Researcher: A lone arginine stands among the acidic and hydrophobic residues of this site, on the ferredoxin subunit of a bacterial 3-phenylpropionate/trans-cinnamate dioxygenase.

The target is: MSNWTEVCALDDIDDEDVMRFDHNNHTYAVYRYNDKVYATDGLCTHEHVHLSDGLVMEHVIECPKHNGRFDIRDGRALGAPVCINLKTYPAKVEGGQVLVQLG

The starting nanobody is: QVQLVEYGGGSVQAGGYLRLSCVASGSIFSIHKTGWYRQAPGKERELVASILSYGITKYADSVKGRFTISRDNAKNTVYLQMNSLKPEDTAVYYCAARLWENLTKKYWGQGTQVTVSS

Computed backbone of the complex, before any changes:
């Protein structure tokens, strides 16, 4: 049985942008690009800064403090200063709503 | 509660300029991200410009180089400077913001009309 959590309406996330989602004392980042959505842990693995304050460029999220970059599709760290991948979570759009499978 | 109010709309000739203001009531530290959107009749609302919490700015391609978003934290105000206006810029312009109190909700102003005549 899948356990999907409703986050927000799709229209609540601008294209090529990211928002913070806090759930059960854990912080996540939810991204939109080309009407697809993605989700990762919300804190940069290099420092405890929120990725939701960063810049999304296509499928790349750039951490706001030290410009560490990750691929939002698979969480892959894309080079120094970041070297530890982000955990990702399944995300989808259903009926105009953004859903994530948290665990 | 945060309330957003837009000012500065009006009618100008093509090639002219306007400056829009978005004034947020409440604590300036409540605002996470803010942006300007526009909606022309019969069209979907589109993002024009945004300013992130660290001051990073983003622009729609159609306005890049002509519009500038900025923020004055002392006045709790976000501006949109619109230069070299074209008739296709005619729209209702809205400001919107996410707040630290509820990061999953976007708050919208009532909108201000911008009309650019040829």
């Amino acid at each position: 049985m899948s356990n999907w959590t409703e986050v927000c309406a799709l229209d609540d996330i601008d294209d090529e942008d990211v928002m913070r989602f806090d759930h059960n004392n854990h912080t996540y980042a939810v991204y939109r690009y080309n009407d697809k959505v993605y989700a990762t842990d919300g804190l940069c693995t290099h420092e405890h800064v929120h990725l939701s304050d960063g810049l999304v460029m296509e499928h790349v999220i750039e951490c706001p403090k030290h410009n560490g970059r990750f691929d939002i599709r698979d969480g892959r760290a894309l080079g120094a200063p970041v070297c530890i991948n982000l955990k990702t979570y399944p995300a989808k759009v259903e009926g105009g709503q953004v859903l994530v499978q948290l665990g | 509660q945060v309330q957003l109010v837009e000012y500065g709309g009006g009618s100008v000739q093509a090639g002219g300029y306007l400056r829009l203001s978005c004034v947020a009531s409440g604590s300036i530290f409540s605002i996470h991200k803010t942006g300007w959107y526009r909606q022309a009749p019969g069209k979907e609302r589109e993002l024009v410009a945004s300013i992130l919490s660290y001051g990073i700015t983003k622009y729609a391609d159609s306005v890049k180089g002509r519009f500038t978003i900025s923020r004055d934290n002392a006045k709790n105000t976000v501006y949109l400077q619109m230069n070299s206006l074209k008739p296709e810029d005619t729209a209702v312009y809205y400001c919107a913001a996410r707040l630290w109190e509820n990061l999953t909700k976007k708050y919208w102003g009532q909108g201000t009309q911008v009309t650019v005549s040829s």

Modeller: Every structure and outcome here reflects a computer prediction of the interface, not a laboratory measurement. Numbering runs sequentially along each chain, without an antibody scheme. Each round modifies the best design so far, the template.

Researcher: The first substitution is Lys58→Thr in CDR2. The starting nanobody has no reliable pose, so Lys58 has no assignable partner. In which direction does this push predicted binding?

Modeller: Downward. The variant has no reliable pose either, so contacts cannot explain it, though losing a positive charge may hurt against an acidic site. Lys58 stays.

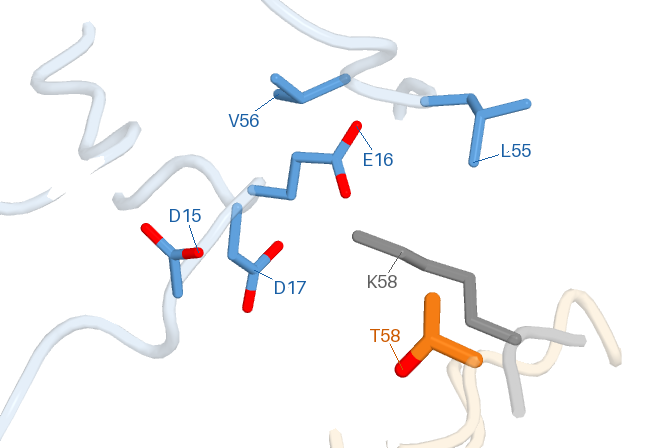
Lys58→Thr near target Glu16, Leu55 and Val56, with the old side chain gray, the new one orange and target residues blue. In every panel, a dashed line is a polar contact in that particular model; only those that persist from model to model count as bonds in the text.

Researcher: Lys106 in CDR3 also lacks an assignable partner. Does Lys106→Arg reduce predicted affinity?

Modeller: No, it seems to increase, and this becomes the template. A credible pose appears, with Arg106 hydrogen-bonding to the target's Asp11 backbone, resting against Asp12 and forming a salt bridge with Asp14. The charge is unchanged, so arginine's broader spread of hydrogen-bond donors probably makes the difference.

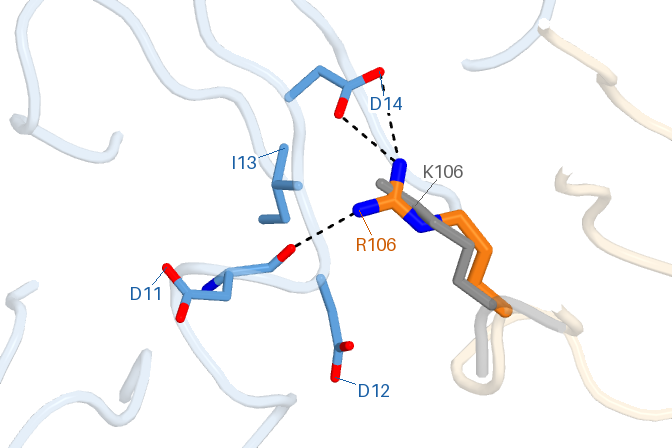
Lys106→Arg beside target Asp11, Asp12 and Asp14.

Researcher: Assess whether Arg106→Leu, replacing that link to the three target aspartates, damages modelled binding.

Modeller: It does, severely, and the pose becomes uncertain. Leucine offers neither charge nor side-chain hydrogen bonds, which this acidic stretch appears to need. Arg106 stays.

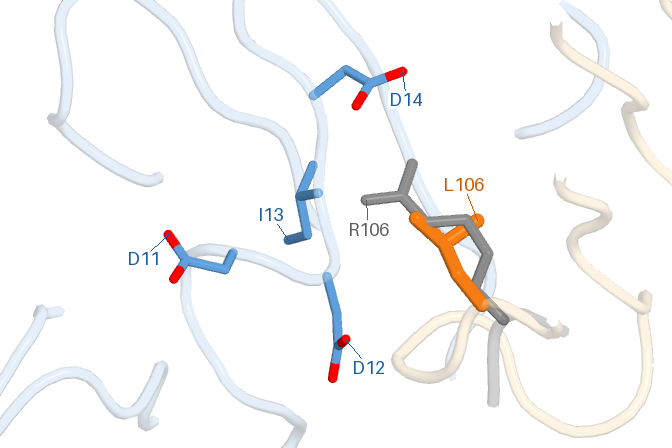
Arg106→Leu laid onto the earlier pose, by target Asp11, Asp12 and Asp14.

Researcher: Ile56 in CDR2 grazes the target's Leu55. Which way does Ile56→Leu move predicted binding?

Modeller: Down, with no dependable pose, so Ile56 stays. Such a faint contact explains little, though isoleucine's branching near the backbone may help shape the loop.

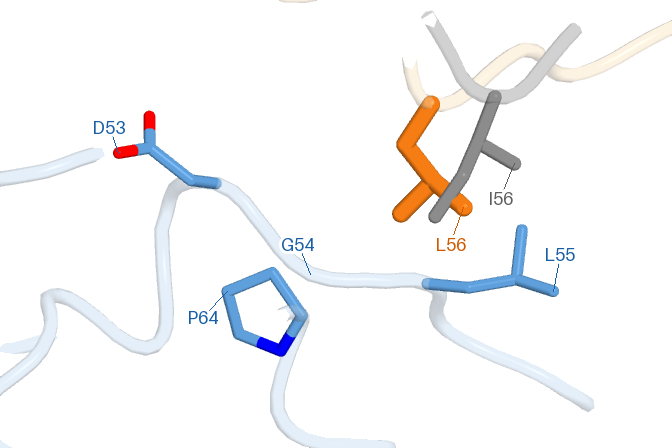
Ile56→Leu near target Gly54, Leu55 and Pro64.

Researcher: His32 in CDR1 lies against the target's Ser52 and hydrogen-bonds to Asp53. Does His32→Arg lower the expected affinity?

Modeller: No, it seems to rise, and Arg32 joins the template. It forms a salt bridge with the target's Asp17 and hydrogen-bonds to the backbone of Ser52 and Gly54, probably helped by its reach and charge.

The pose shifts too. Binder Lys33 trades the target's Val18 backbone for a salt bridge with Asp14, while binder Leu47 and Ile56 settle against target Asp14 and Leu55, respectively. Binder Tyr54 stops packing against target Asp53 and Pro64.

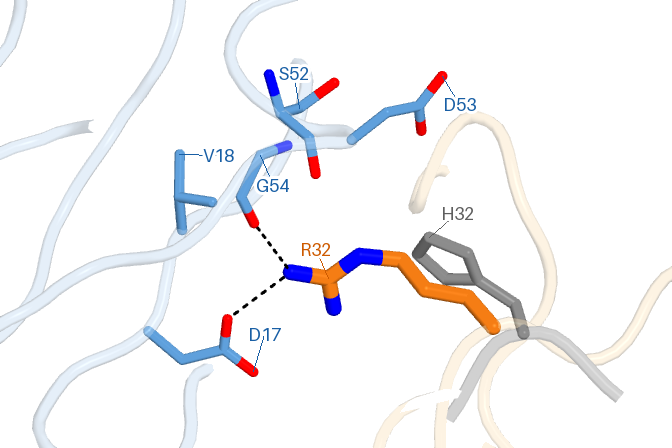
His32→Arg, with the old binder laid onto the new pose, by target Asp17, Ser52 and Gly54.

Researcher: Leu103 in CDR3 leans on the target's Arg20. Assess whether Leu103→Met harms predicted binding.

Modeller: It does, badly, and no convincing pose remains. Both residues are hydrophobic, and the contacts offer no explanation. Flexible methionine may simply sit poorly in the loop as it stands. The template keeps leucine.

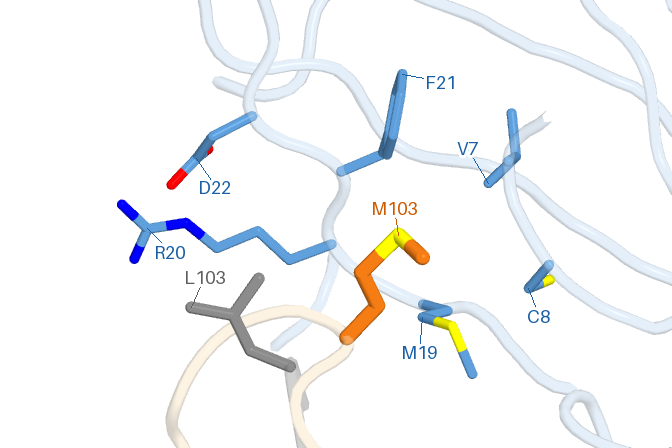
Leu103→Met near target Met19, Arg20 and Phe21.

Researcher: Arg32 links the target's Asp17 with the Ser52 and Gly54 backbone. Where does Arg32→Asn send modelled binding?

Modeller: Downward. Asn32 only brushes the target's Asp53, and the pose moves. Binder Lys33 swaps its Asp14 salt bridge for the target's Val18 and Ser52 backbone, and binder Ser53 gains a hydrogen bond to target Asp53, but binder Leu47 and Ile56 lose their packing. A short, neutral amide apparently cannot span the same partners, so Arg32 stays.

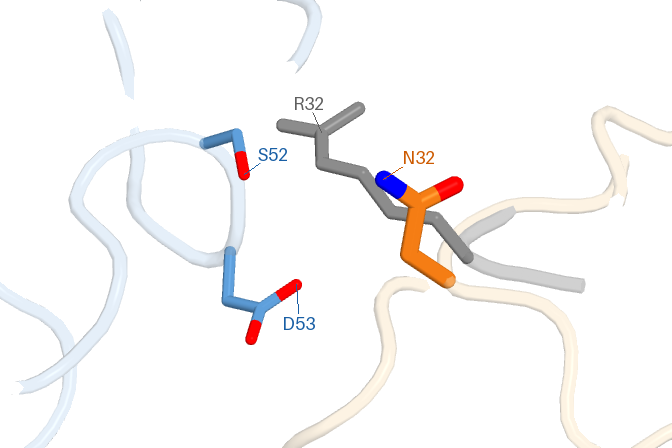
Arg32→Asn, with the old binder laid onto the new pose, by target Ser52 and Asp53.

Researcher: This round combines Arg32→Lys with Arg98→Ile and Glu101→Asn in CDR3. Arg32 holds those same partners, Arg98 hydrogen-bonds to the target's Asp12 backbone, and Glu101 pairs with target Arg20 while its own backbone bonds to Asp53. Does the set reduce predicted affinity?

Modeller: Yes, it seems to fall sharply, leaving no trustworthy pose. Disturbing several polar links at once is a plausible cause, but no single substitution can be blamed. None is kept.

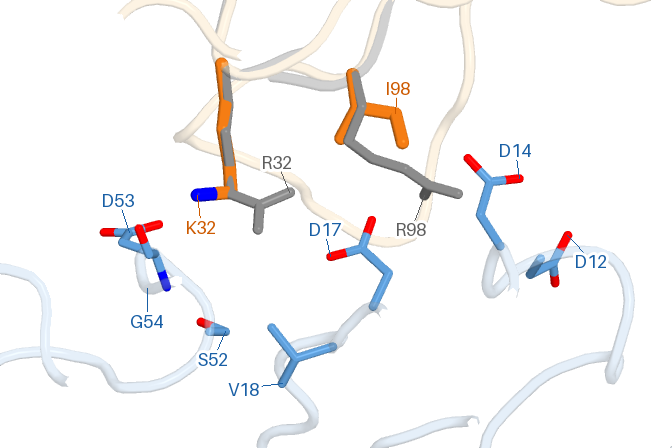
Arg32→Lys and Arg98→Ile laid onto the earlier pose, near target Asp12, Asp17 and Ser52.

Researcher: Assess whether Glu101→His alone, at that contact with target Arg20 and Asp53, damages computed binding.

Modeller: It doesn't; binding is about stable, and the template is unchanged. His101 loses the salt bridge, keeps the backbone bond and adds a side-chain hydrogen bond to Asp53. Either the exchange is even or the salt bridge contributes little.

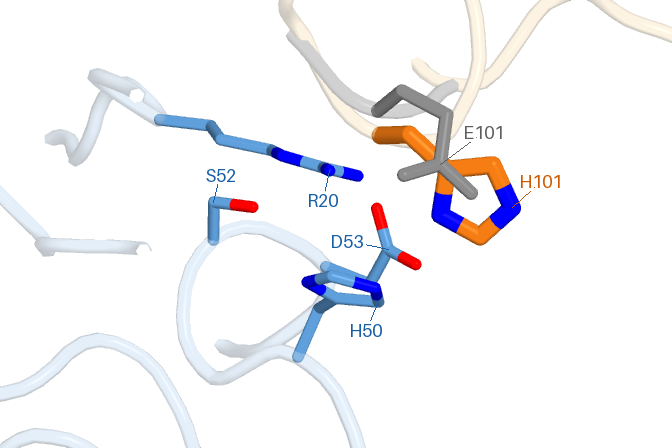
Glu101→His near target Arg20 and Asp53.

Researcher: Now take Arg32→Lys, Glu101→Thr and Leu103→Asn. The old residues engage the target at Asp17, Ser52 and Gly54, at Arg20 and Asp53, and at Arg20, respectively. Which way does predicted binding go?

Modeller: Steeply down, so the template stands. In a shifted pose, Lys32 hydrogen-bonds to target Ser52 and pairs with Asp53 instead of Asp17. Thr101 finds no lasting partner, Asn103 lies against Arg20 and bonds to its backbone, and binder Thr104 meets target Met19. The new contacts presumably fail to repay the lost ones, though the substitutions' effects cannot be separated.

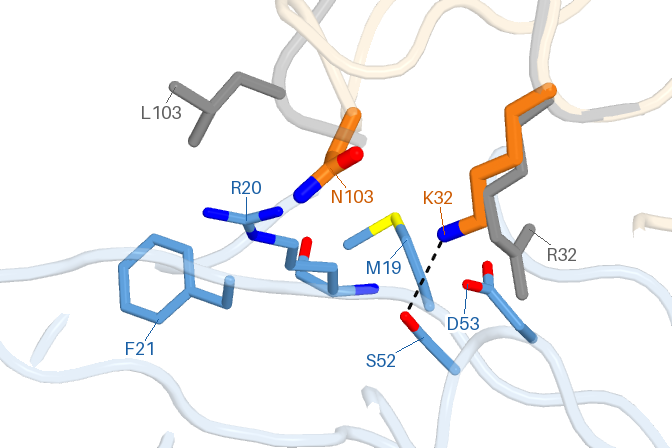
Arg32→Lys and Leu103→Asn, with the old binder laid onto the new pose, near target Arg20, Ser52 and Asp53.

Researcher: Tyr54 in CDR2 hydrogen-bonds to the target's Asp53 backbone. Does Tyr54→Ser weaken the expected affinity?

Modeller: Yes, it seems to drop a long way, and the binder's placement becomes unclear. Serine keeps a hydroxyl but probably lacks the reach and bulk of the ring. Tyr54 stays.

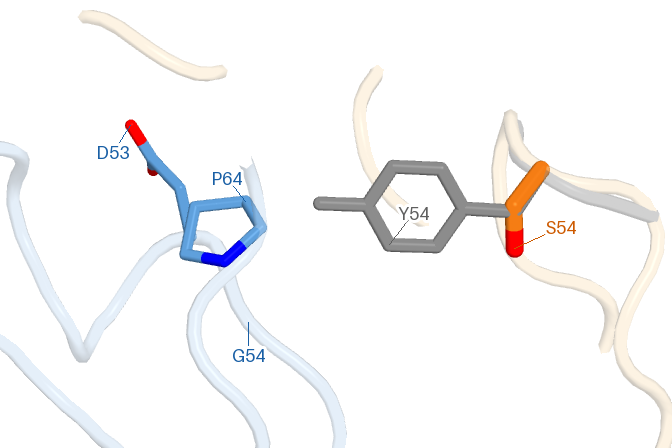
Tyr54→Ser laid onto the earlier pose, near target Asp53, Gly54 and Pro64.

Researcher: Leu52 in CDR2 makes only glancing contact with the target's Leu55. Assess whether Leu52→Gln hurts modelled binding.

Modeller: It does, greatly, with no settled pose. A polar amide may suit this hydrophobic spot poorly, or leucine may support the loop itself. Leu52 stays.

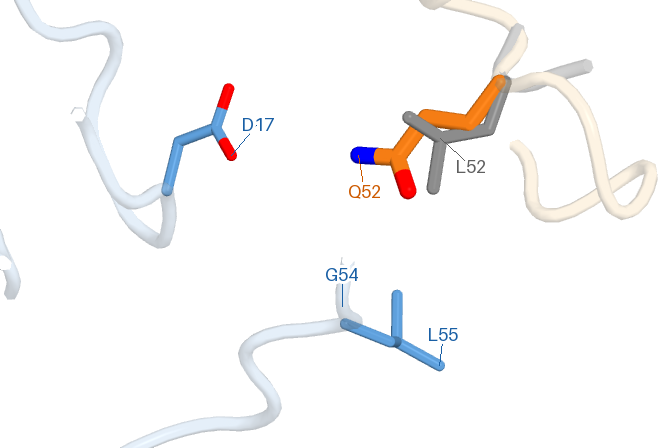
Leu52→Gln laid onto the earlier pose, near target Asp17 and Leu55.

Researcher: Consider Ser53→Asn and Lys58→Tyr in CDR2 with Trp100→Leu in CDR3. Binder Ser53 has no regular partner, Lys58 hydrogen-bonds to the target's Glu16 and Val56 backbone, and Trp100 rests on target Asp53. In which direction does this push predicted binding?

Modeller: Far downward, without a reliable pose, and all three are dropped. Losing lysine's amino group could matter, but this round cannot isolate it.

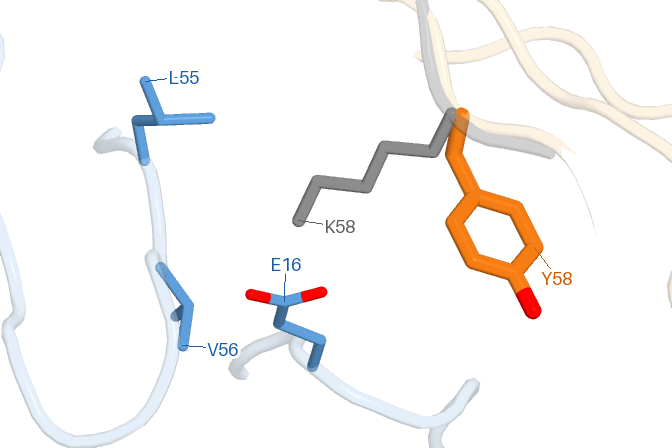
Lys58→Tyr laid onto the earlier pose, by target Glu16, Leu55 and Val56.

Researcher: Within CDR3, Trp100 rests on target Asp53, Leu103 leans on Arg20 and Thr104 skims Met19. Do Trp100→Lys, Leu103→Met and Thr104→Pro together reduce predicted affinity?

Modeller: No, it seems to increase greatly, and all three enter the template. Lys100 still lies against Asp53. Met103 nestles against the target's Val7, Met19 and Phe21 and makes a backbone-to-backbone hydrogen bond with Arg20, while Pro104 sits against Met19. Binder Asn102 gains contact with target Arg20 and a bond to the Asp22 backbone, and Arg32 now also packs against target Ser52.

Methionine alone fares badly, so its value appears to depend on its neighbours. Proline may set the loop against the target's strand, and lysine suits the acidic surroundings, but neither is tested separately.

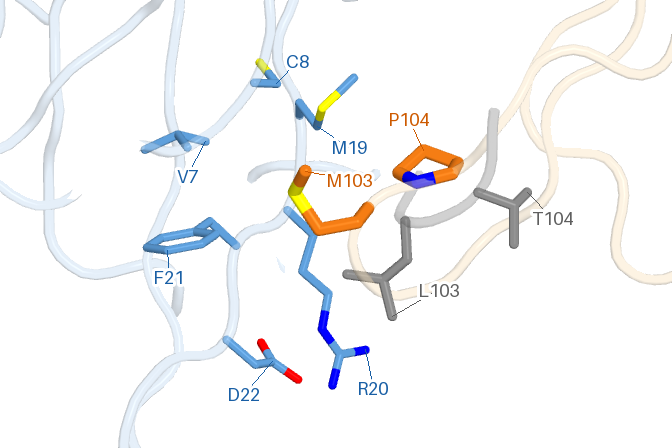
Leu103→Met and Thr104→Pro beside target Val7, Met19, Arg20 and Phe21.

Researcher: Lys58 now has a salt bridge with target Glu16, besides its bonds to the Glu16 and Val56 backbone. Assess whether Lys58→Tyr alone damages predicted binding.

Modeller: It does, heavily. Tyr58 keeps no steady contact. Binder Arg98 trades the target's Asp12 backbone for a salt bridge with Asp17, and Arg32 and Lys100 lose their packing against target Ser52 and Asp53. With threonine also doing poorly, this position seems to need a long, positive side chain. Lys58 stays.

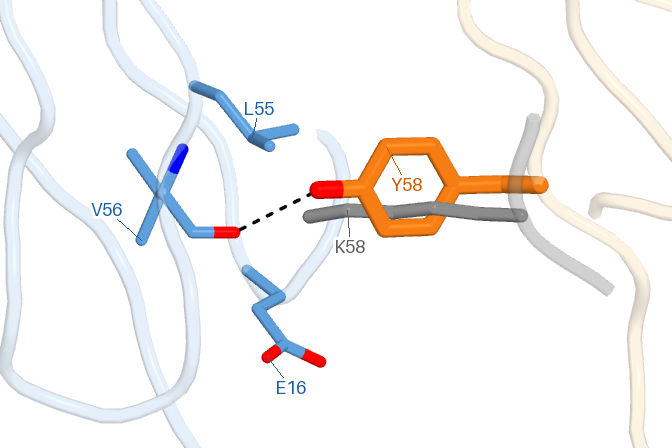
Lys58→Tyr by target Glu16, Leu55 and Val56.

Researcher: Arg98 bonds to the target's Asp12 backbone, Lys100 lies against Asp53 and Glu101 now only brushes Arg20. Where do Arg98→Lys, Lys100→Asn and Glu101→Phe take computed binding?

Modeller: A long way down, so none is kept. Lys98 merely grazes target Asp12, Asp17 and Met19, Asn100 grazes Arg20 and Asp53, and Phe101 grazes Arg20. Binder Tyr54 gains target Pro64, and Pro104 gains Cys8 and Asp12. However, Asn102 stops packing against Arg20, and Met103 leaves Val7 and Met19, suggesting that the set unseats CDR3.

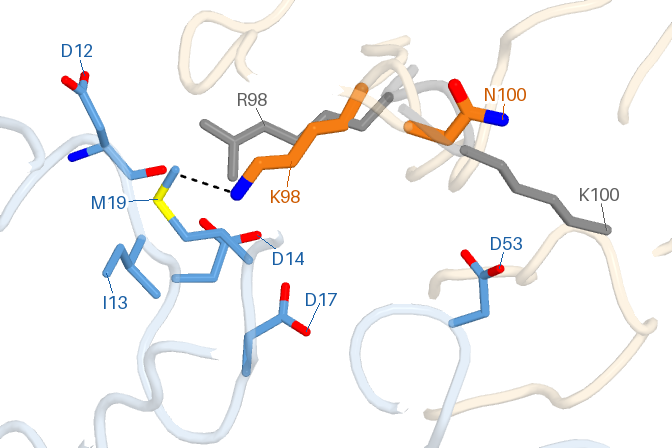
Arg98→Lys and Lys100→Asn near target Asp12, Asp17 and Asp53.

Researcher: Arg98 holds the target's Asp12 backbone, Asn102 meets Arg20 and Asp22, and Met103 covers Val7, Met19 and Phe21 while bonding to the Arg20 backbone. Do Arg98→Tyr, Asn102→His and Met103→Ile reduce predicted affinity?

Modeller: Yes, it seems to fall steeply, and no credible pose survives. Rings replacing the polar side chains or a branched residue replacing methionine could each spoil the fit. The template is unchanged.

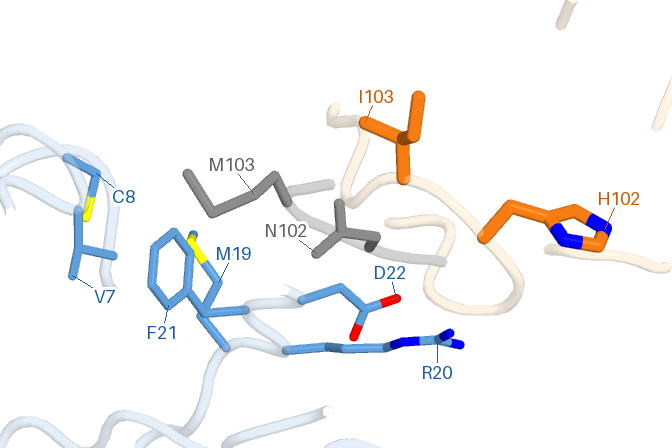
Met103→Ile and Asn102→His laid onto the earlier pose, near target Met19, Arg20, Phe21 and Asp22.

Researcher: Which design is best overall?

Modeller: The one carrying His32→Arg, Trp100→Lys, Leu103→Met, Thr104→Pro and Lys106→Arg. It has a confidently modelled interface and is predicted to bind far better than the start.

Its sequence is: QVQLVEYGGGSVQAGGYLRLSCVASGSIFSIRKTGWYRQAPGKERELVASILSYGITKYADSVKGRFTISRDNAKNTVYLQMNSLKPEDTAVYYCAARLKENMPKRYWGQGTQVTVSS

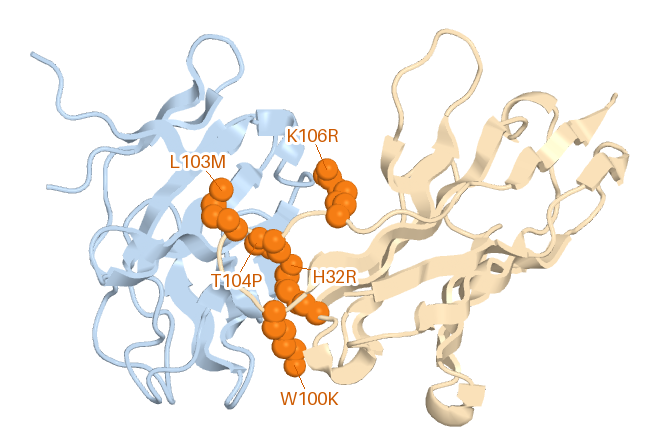
The final complex, with the target pale blue, the binder pale orange and side chains that differ from the start as orange spheres.

Researcher: What does this target want from a binder?

Modeller: The predictions favor long, positive side chains along the target's stretch from Asp11 to Asp17. Arg106 reaches Asp11 and Asp14, Arg32 links Asp17 to the Ser52 and Gly54 backbone, and Lys58 holds Glu16 and Val56. Binder Lys33 also pairs with Asp14 and Asp17, and framework Tyr37 and Leu47 meet Asp14, though these three are never varied. Arg98 bonds to the Asp12 backbone but is only replaced in combinations.

They also favor hydrophobic cover, with binder Leu52 and Ile56 on target Leu55, and Met103 and Pro104 on the patch formed by target Val7, Met19 and Phe21. Asn102 and Met103 add hydrogen bonds to that strand's backbone. Position 101 tolerates histidine, at least in the earlier loop.

They argue against neutral replacements at binder positions 32, 58 and 106, glutamine at 52, leucine at 56, serine at 54, and adding Met103 without its companions, Lys100 and Pro104.